# Reading the interface of a minibinder against malonyl CoA-acyl carrier protein transacylase

The starting design is a helical minibinder of 76 residues, set against malonyl CoA-acyl carrier protein transacylase from Deinococci, an enzyme of fatty acid synthesis.

Target sequence: MMAALFPGQGSQEIGMGRALYEGSRAAREALERAEAALPGLLKLMWEGPEEELKLTANQQPALLAVGYAAFQAYLEMGGALPSFAAGHSLGEWTAHVAAGTLSLEDGLRLVRRRGEYMQEAVPVGAGAMAAVLKVPAQTIQELTAGIAGVEIANYNSPEQTVISGTAAGVAEAAEVLKSQRARVIPLPVSAPFHSSLMRPARERLAADLAQVELSTPRFPVYSNVLAQPETRPPVIRELLLEQITHAVRWVEILQHLKEQGVRVYLEFGSGKVLTGLVGRTLEGVEARALTNPQEIAESLAVLGQG

Starting binder sequence: SDDEELAKKMKSLVKEAYNILENSKKKDKVYEMAIKLLKDLIDDSDDADELKQGLLVIIESHNIDNPEFKAVEKKL

The two are predicted to dock like this:
């Protein structure tokens, strides 16, 4: 059993998707459709400037485009459909496009808006996020339960939990956590993603998403909110909106996938962040990043021999 | 001990990552933030696991488009 994984913000890099464009007809066609939907996207992805690609409103559609293109190249080269898919935050939207829940064009336009709304949800400097190491998520929950303005945003691995909220709430939580021997690493983000402070973004996106038809996915996609697979379009619609204000339960998603019998985890698009999280969360499984045709071919050769 | 040798190896990798960014000709705000965090790790930790995980968080979440910096991850 294989799961397709799609990365979130932070995995982007200048030049991503270029090798796919040049070496796969399916990827080229996907990226040309993406360019038609969002003119200037490919130039930004390949030529930068890096500062513009790092903007949330540009990162999200760029990562979706490359993740989808990598998945299309994989299918073109003889890859089988996954038994399940999952994506980290933005990557859940990419997984749904790959599964056919959303068209590529609708997915791109929606995540462009998602990025804009998330960036605009609070004043610059009002929010913060930080990674917390050396302390389990349960302890973080207990230590921060009485602190206003801070929530857990990501359960990324057994050793890494991310908190999010007001700058003051995150700072207070950081002091408490450091006193309990945690390592707290501030993150370079413009907004407190995956917290209740993102509710204005959720509400604005709800209006846009209401105008889009969702189809039944070809394979189940895990909800970040529930850490469970889902196939029903009305439920998927609500869960994609809930995602913006709720934690990404990545540890639980990976554990549930392994319990379903998944032993092969393929990350599509750019970077290898999720491949790394699989290795830090699960034992006895294989994880690979598929960012170019050579990596796709190598993975298919290894997997096709069994 | 094995713990001390692993910690020295991990600290050496964190120092390598720090030097790559510090020697960059062009430093934006994210570079400066990462440089400070890497220095804090170097100065404050002798724990191999903390050094490794802290370095990974900085590499993965700061997304600095510098091939030498990203290549440090392969050595972990």
């Amino acid at each position: 059993m294989m799961a397709a994984l799609f990365p979130g913000q932070g995995s982007q890099e200048i030049g991503m998707g270029r090798a796919l464009y040049e070496g796969s007809r399916a990827a080229r066609e996907a990226l040309e459709r993406a360019e038609a939907a969002l003119p200037g996207l490919l130039k930004l992805m390949w030529e930068g400037p890096e500062e513009e690609l790092k903007l949330t409103a540009n990162q999200q559609p760029a990562l979706l485009a490359v993740g989808y293109a990598a998945f299309q190249a994989y299918l073109e080269m003889g890859g089988a459909l996954p038994s399940f898919a999952a994506g980290h935050s933005l990557g859940e939207w990419t997984a749904h496009v790959a599964a056919g829940t959303l068209s590529l064009e609708d997915g791109l336009r929606l995540v462009r808006r998602r990025g804009e709304y998330m960036q605009e949800a609070v004043p610059v400097g009002a929010g913060a996020m930080a990674a917390v190491l050396k302390v389990p998520a349960q302890t973080i929950q207990e230590l921060t339960a009485g602190i206003a303005g801070v929530e857990i945003a990501n359960y990324n691995s057994p050793e890494q939990t991310v908190i999010s909220g007001t700058a003051a709430g995150v700072a207070e939580a950081a002091e408490v956590l450091k006193s309990q021997r945690a390592r707290v690493i501030p993150l370079p983000v413009s907004a407190p993603f995956h917290s209740s402070l993102m509710r204005p973004a959720r509400e604005r996106l709800a209006a846009d998403l209401a105008q889009v038809e969702l189809s039944t996915p070809r394979f189940p996609v895990y909800s970040n909110v529930l850490a469970q697979p889902e196939t029903r379009p009305p439920v998927i619609r609500e869960l994609l909106l809930e995602q913006i204000t709720h934690a990404v339960r990545w540890v639980e998603i990976l554990q549930h996938l392994k319990e379903q019998g998944v032993r092969v985890y393929l990350e599509f698009g750019s970077g290898k962040v999720l491949t790394g999280l699989v290795g830090r969360t699960l034992e006895g499984v294989e994880a690979r990043a598929l960012t170019n045709p050579q990596e796709i071919a190598e993975s298919l050769a290894v997997l096709g021999q069994g | 001990s094995d713990d001390e040798e692993l910690a020295k190896k991990m600290k050496s990798l964190v120092k390598e990552a720090y030097n790559i960014l510090e020697n960059s000709k062009k430093k934006d705000k994210v570079y400066e933030m990462a440089i400070k965090l890497l220095k804090d790790l170097i100065d404050d930790s002798d724990d191999a696991d903390e050094l490794k995980q802290g370095l990974l968080v900085i590499i993965e979440s700061h997304n600095i488009d510098n091939p030498e910096f990203k290549a440090v991850e392969k050595k972990l």

Binder helices 2 and 3 lie across the target's strands, including the stretch from Arg183 that runs into a loop at Pro188. The following binder loop reaches target Gln12 and Ile14, and helix 4 approaches target Glu13 and Lys272.

Every structure here is predicted, and effects on binding are computed from those models, not measured. Each variant is built on the incumbent, the best design so far.

## 1. Binder position 47

Glutamate goes in place of Asp47, a loop residue that grazes target Lys134. The replacement is predicted to be tolerated, without gain, and is not kept. The longer side chain forms a salt bridge with Lys134, perhaps too exposed to water to add much.

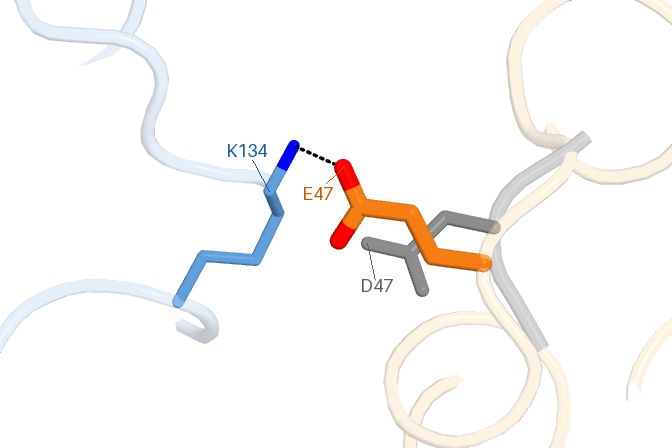
Glutamate (orange) in place of Asp47 (gray), with target Lys134 in blue. Here and below, any dashes link polar atoms that lie close in one sampled model; the text counts only contacts that most of the models share.

## 2. Binder position 50

Valine goes in place of Glu50 in helix 3, which lies against target Lys134 and Arg183 and forms salt bridges with both. Predicted binding is much weaker. Valine still touches both residues, suggesting that contact alone cannot substitute for the negative charge.

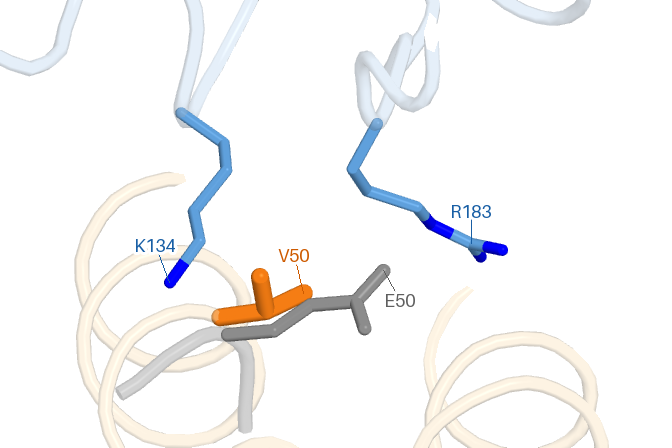
Valine in place of binder Glu50, with target Lys134 and Arg183.

## 3. Binder position 57

This variant has proline in place of Val57, a helix 3 residue nestled among target Ala131, Leu133, Gln160 and Ile185. It ranks far lower. The model cannot place the binder reliably; proline, which lacks a backbone amide hydrogen, probably disrupts the helix.

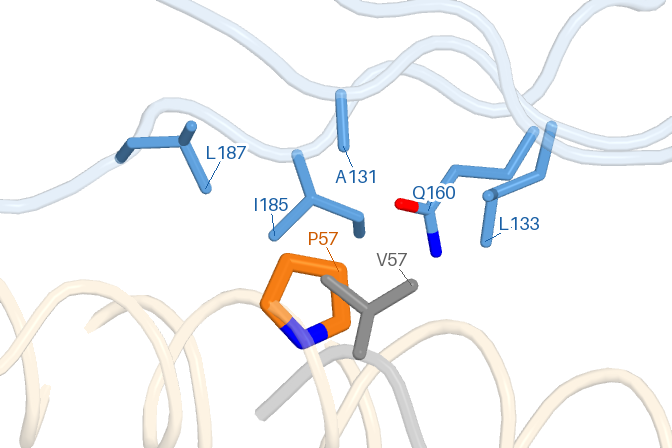
Proline in place of Val57, with target Ala131, Leu133, Gln160 and Ile185.

## 4. Binder positions 47 and 58

Proline goes in place of Asp47, and arginine in place of Ile58 in helix 3. The originals only brush target Lys134 and Ile185, respectively. The pair comes out far behind in the prediction, with no dependable binding geometry. A stiffened loop or a charge in nonpolar surroundings could be responsible.

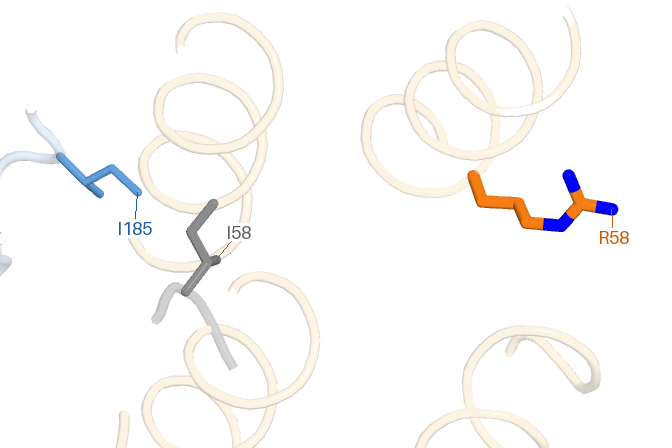
Arginine in place of Ile58 near target Ile185, with the variant overlaid on the incumbent's pose.

## 5. Binder positions 45 and 73

Tyrosine goes in place of both Ser45, a loop residue skimming target Arg183, and Glu73, which meets target Lys272 from helix 4. The combination is predicted to be very damaging. Tyr45 hydrogen-bonds to Arg183 and Tyr73 still meets Lys272, but binder Glu50 loses its Arg183 salt bridge and Val57 leaves target Ala131. Competition for the arginine is plausible, though neither replacement is tested alone.

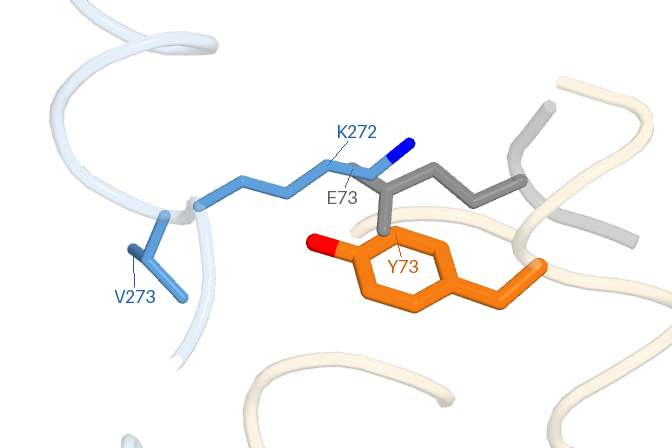
Tyrosine in place of Glu73, with target Lys272 and Val273.

## 6. Binder position 74

Aspartate goes in place of Lys74, a helix 4 residue in marginal contact with target Lys272. Predicted binding is stronger, and this variant becomes the incumbent. Asp74 forms a salt bridge with Lys272, so the gain likely comes from turning a like-charged neighbor into an attractive one.

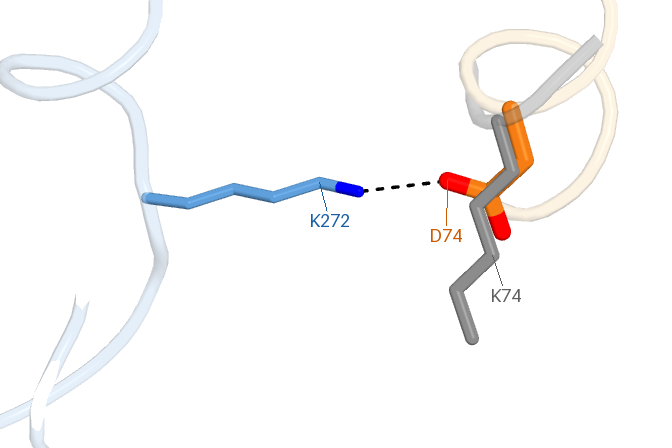
Aspartate in place of Lys74, with target Lys272.

## 7. Binder positions 50 and 65

Serine goes in place of binder Glu50, the partner of target Lys134 and Arg183, and glutamate in place of Asp65, a loop residue beside the target's own Glu50. The variant ranks lower. Ser50 hydrogen-bonds to Arg183, but the salt bridges are gone. Glu65 makes backbone-mediated hydrogen bonds with target Ile14 and Glu50 while nearing the negative charge of target Glu13. Either lost attraction or new repulsion could explain the drop.

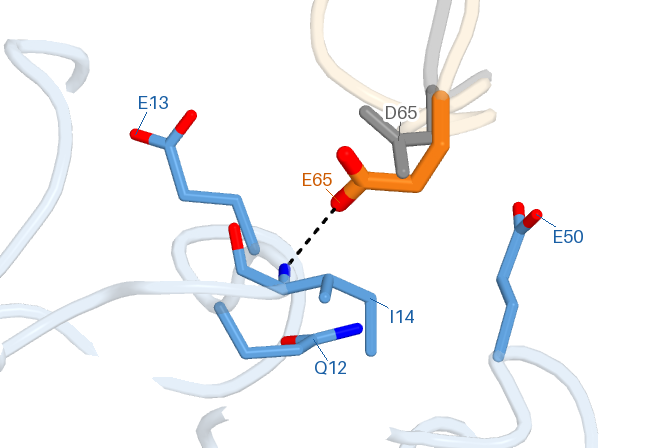
Glutamate in place of Asp65, with target Gln12, Glu13, Ile14 and Glu50.

## 8. Binder positions 41 and 57

Glutamate goes in place of Leu41, which lightly touches target Arg183 from helix 2, and glutamine in place of Val57, on the patch around target Ile185. By the model, this variant is much less likely to bind, and its placement is uncertain. A polar amide probably suits that largely nonpolar patch poorly, although Glu41 may contribute.

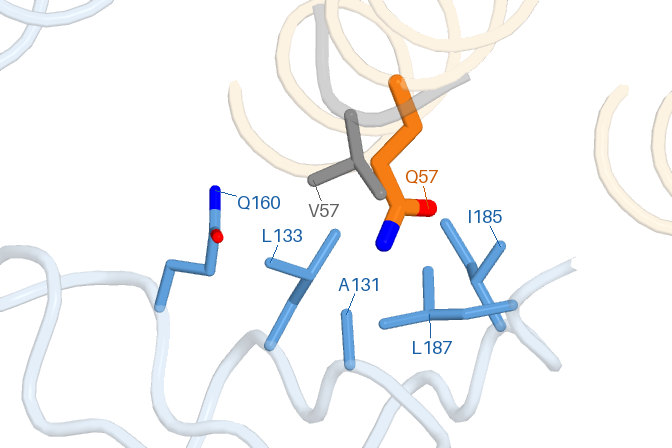
Glutamine in place of Val57, overlaid on the incumbent's pose, with target Ala131, Leu133, Gln160 and Ile185.

## 9. Binder position 50

Glutamine goes in place of Glu50, which bridges target Lys134 and Arg183. The variant falls far behind in the prediction. Gln50 hydrogen-bonds to Arg183 but loses Lys134. Because glutamine is nearly the same shape as glutamate, the missing charge is the likely cause.

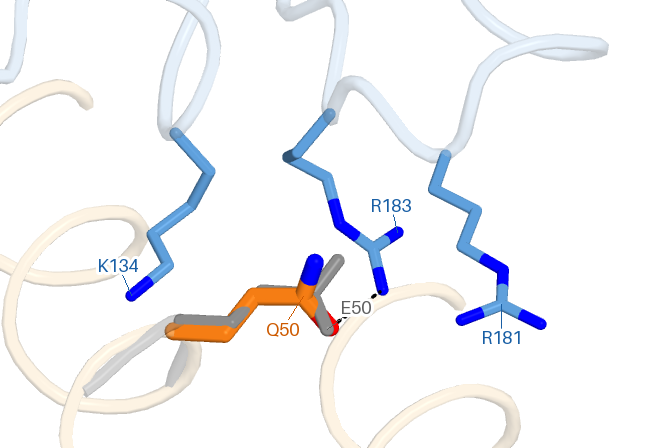
Glutamine in place of binder Glu50, with target Lys134, Arg181 and Arg183.

## 10. Binder positions 37 and 50

Valine goes in place of Leu37, which rests on target Ile185 from helix 2, and proline in place of the salt-bridging Glu50. Predicted binding is far weaker. Val37 still reaches Ile185, whereas Pro50 has no lasting target contact and binder Val57 loses target Gln160. Proline is the likelier culprit, since it removes the charge and may distort helix 3.

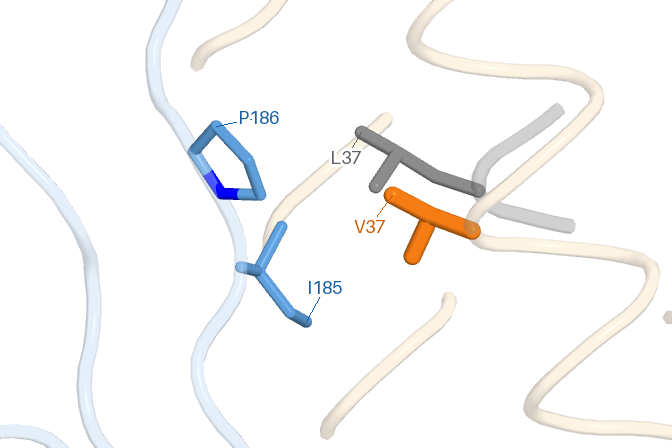
Valine in place of Leu37, with target Ile185 and Pro186.

## 11. Binder position 63

Serine goes in place of Asn63, a loop residue lying against target Gly10. The ranking hardly moves, and the incumbent stays. Ser63 hydrogen-bonds through its backbone to target Lys54, so one modest contact may simply offset another.

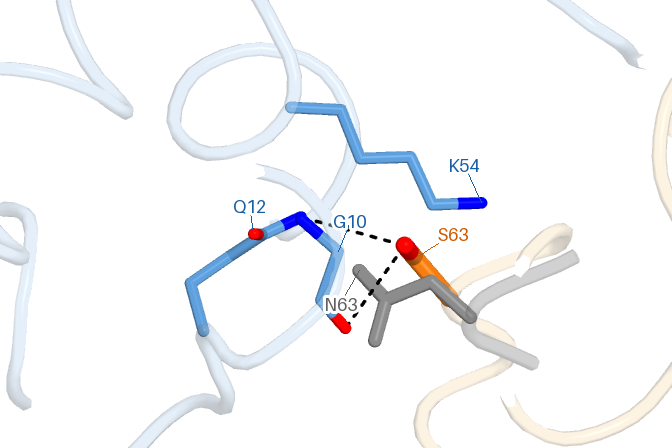
Serine in place of Asn63, with target Gly10, Gln12 and Lys54.

## 12. Binder positions 30 and 62

Isoleucine goes in place of Val30 in helix 2, and phenylalanine in place of the loop residue His62. Both originals touch target Pro188. The pair comes out ahead in the prediction and joins Asp74 in the new incumbent. Both side chains keep Pro188, and Phe62 also reaches target Ile185, which binder Leu37 gives up. Fuller coverage of this nonpolar surface may explain the gain, but the credit cannot be divided.

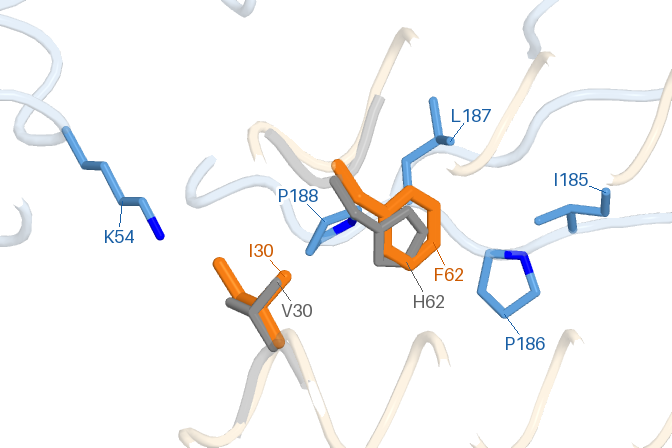
Phenylalanine in place of His62 and isoleucine in place of Val30, with target Lys54 and Ile185 through Pro188.

## 13. Binder position 37

Asparagine goes in place of Leu37, which now leans on target Pro186. Predicted binding is about the same, so leucine stays. Asn37 touches target Ile185 instead, amid other shifts in contact, suggesting that this position does not require a nonpolar side chain.

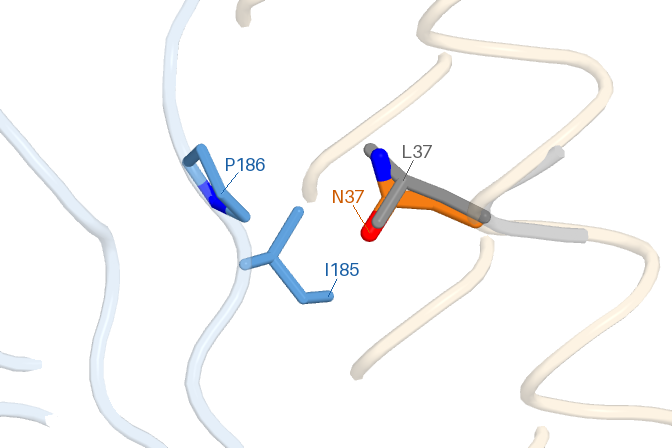
Asparagine in place of Leu37, with target Ile185 and Pro186.

## 14. Binder positions 41 and 47

Tyrosine goes in place of Leu41, which lies along target Arg183, and glutamate in place of Asp47, at the fringe of target Lys134. This variant ranks much lower. Tyr41 contacts target Arg183 and Ile185, while binder Asp44 loses its salt bridge to that arginine and binder Glu50 no longer nestles against it. Glu47 scarcely reaches Lys134 and was neutral earlier, so crowding by tyrosine is the more probable cause.

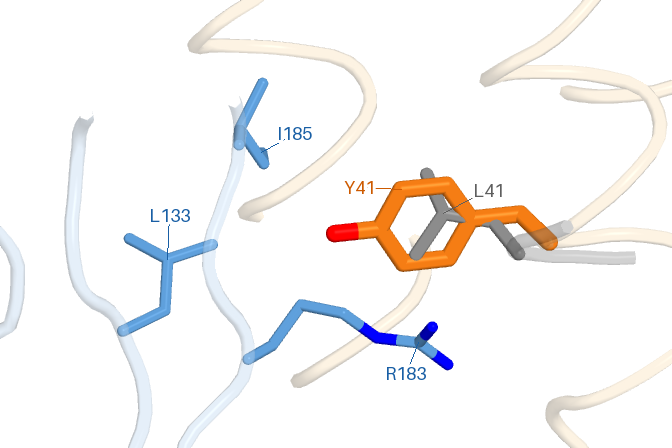
Tyrosine in place of Leu41, with target Leu133, Arg183 and Ile185.

## 15. Binder positions 33 and 47

Tyrosine goes in place of Met33, which spans target Pro186, Leu187 and Pro188 from helix 2, and glutamine in place of Asp47, near target Lys134. Together they are predicted to be damaging. Tyr33 hydrogen-bonds to the Pro186 backbone but loses Leu187 and Pro188, while Gln47 remains peripheral. Flexible methionine may follow this surface better than a rigid ring.

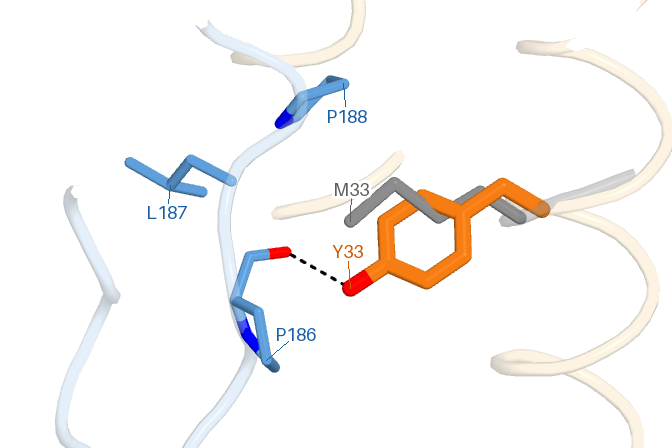
Tyrosine in place of Met33, with target Pro186, Leu187 and Pro188.

## 16. Binder position 62

Leucine goes in place of Phe62, which covers target Ile185 and Pro188. The model finds this variant far less likely to bind. Leu62 retains only Pro188, and binder Lys26 loses a salt bridge with target Glu50. Nonpolar character alone seems insufficient here; the reach and flat face of a ring probably matter.

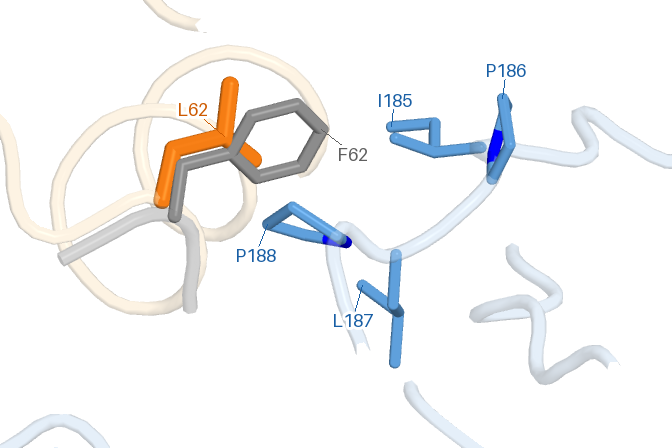
Leucine in place of Phe62, with target Ile185 through Pro188.

## 17. Binder positions 37 and 62

Alanine goes in place of Leu37, next to target Pro186, and tyrosine in place of Phe62, over target Ile185 and Pro188. The variant ranks about level with the incumbent and is not adopted. Tyr62 keeps the ring's contacts, adds target Leu187 and hydrogen-bonds to the Pro186 backbone. Ala37 hardly reaches the target and binder Met33 loses Leu187, so gains and losses may cancel.

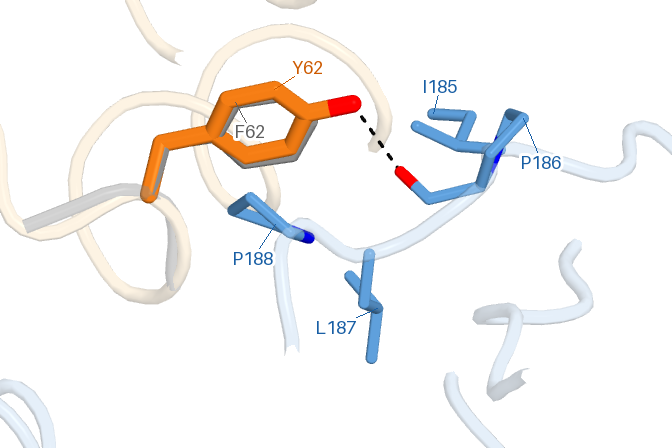
Tyrosine in place of Phe62, with target Ile185 through Pro188.

## What this target wants from a binder

The best design overall is variant 12, with isoleucine in place of Val30, phenylalanine in place of His62 and aspartate in place of Lys74. It ranks far above the start, and its interface is predicted with confidence.

Final binder sequence: SDDEELAKKMKSLVKEAYNILENSKKKDKIYEMAIKLLKDLIDDSDDADELKQGLLVIIESFNIDNPEFKAVEDKL

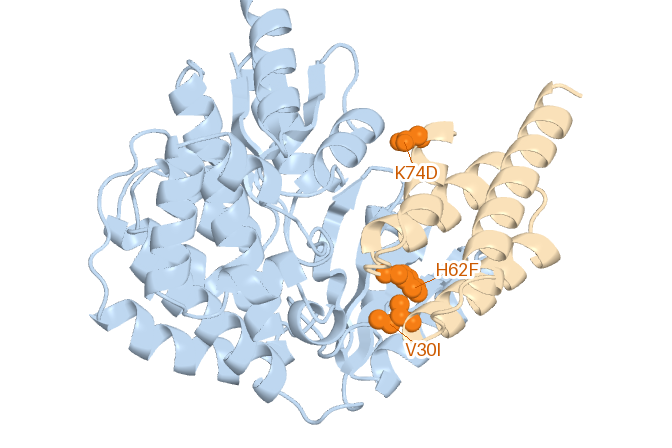
The final complex, with the target in pale blue, the binder in pale orange and side chains that differ from the start as orange spheres.

The predictions favor acidic side chains facing the target's basic ones: glutamate at binder position 50 for target Lys134 and Arg183, and aspartate at 74 for target Lys272. They also favor close nonpolar coverage of target Ile185 through Pro188, supplied by valine at binder position 57, methionine at 33 and an aromatic ring at 62, with isoleucine at 30 alongside. Binder positions 37, 47 and 63 appear more forgiving.

The predictions argue against removing the charge at binder position 50, putting proline in helix 3, or trading the ring at 62 for leucine. Less certainly, because the evidence comes from paired replacements, they disfavor a polar residue at 57 and tyrosine at 33, 41 or 45. A new contact with target Arg183 seems a poor bargain when it disturbs the salt bridges already there.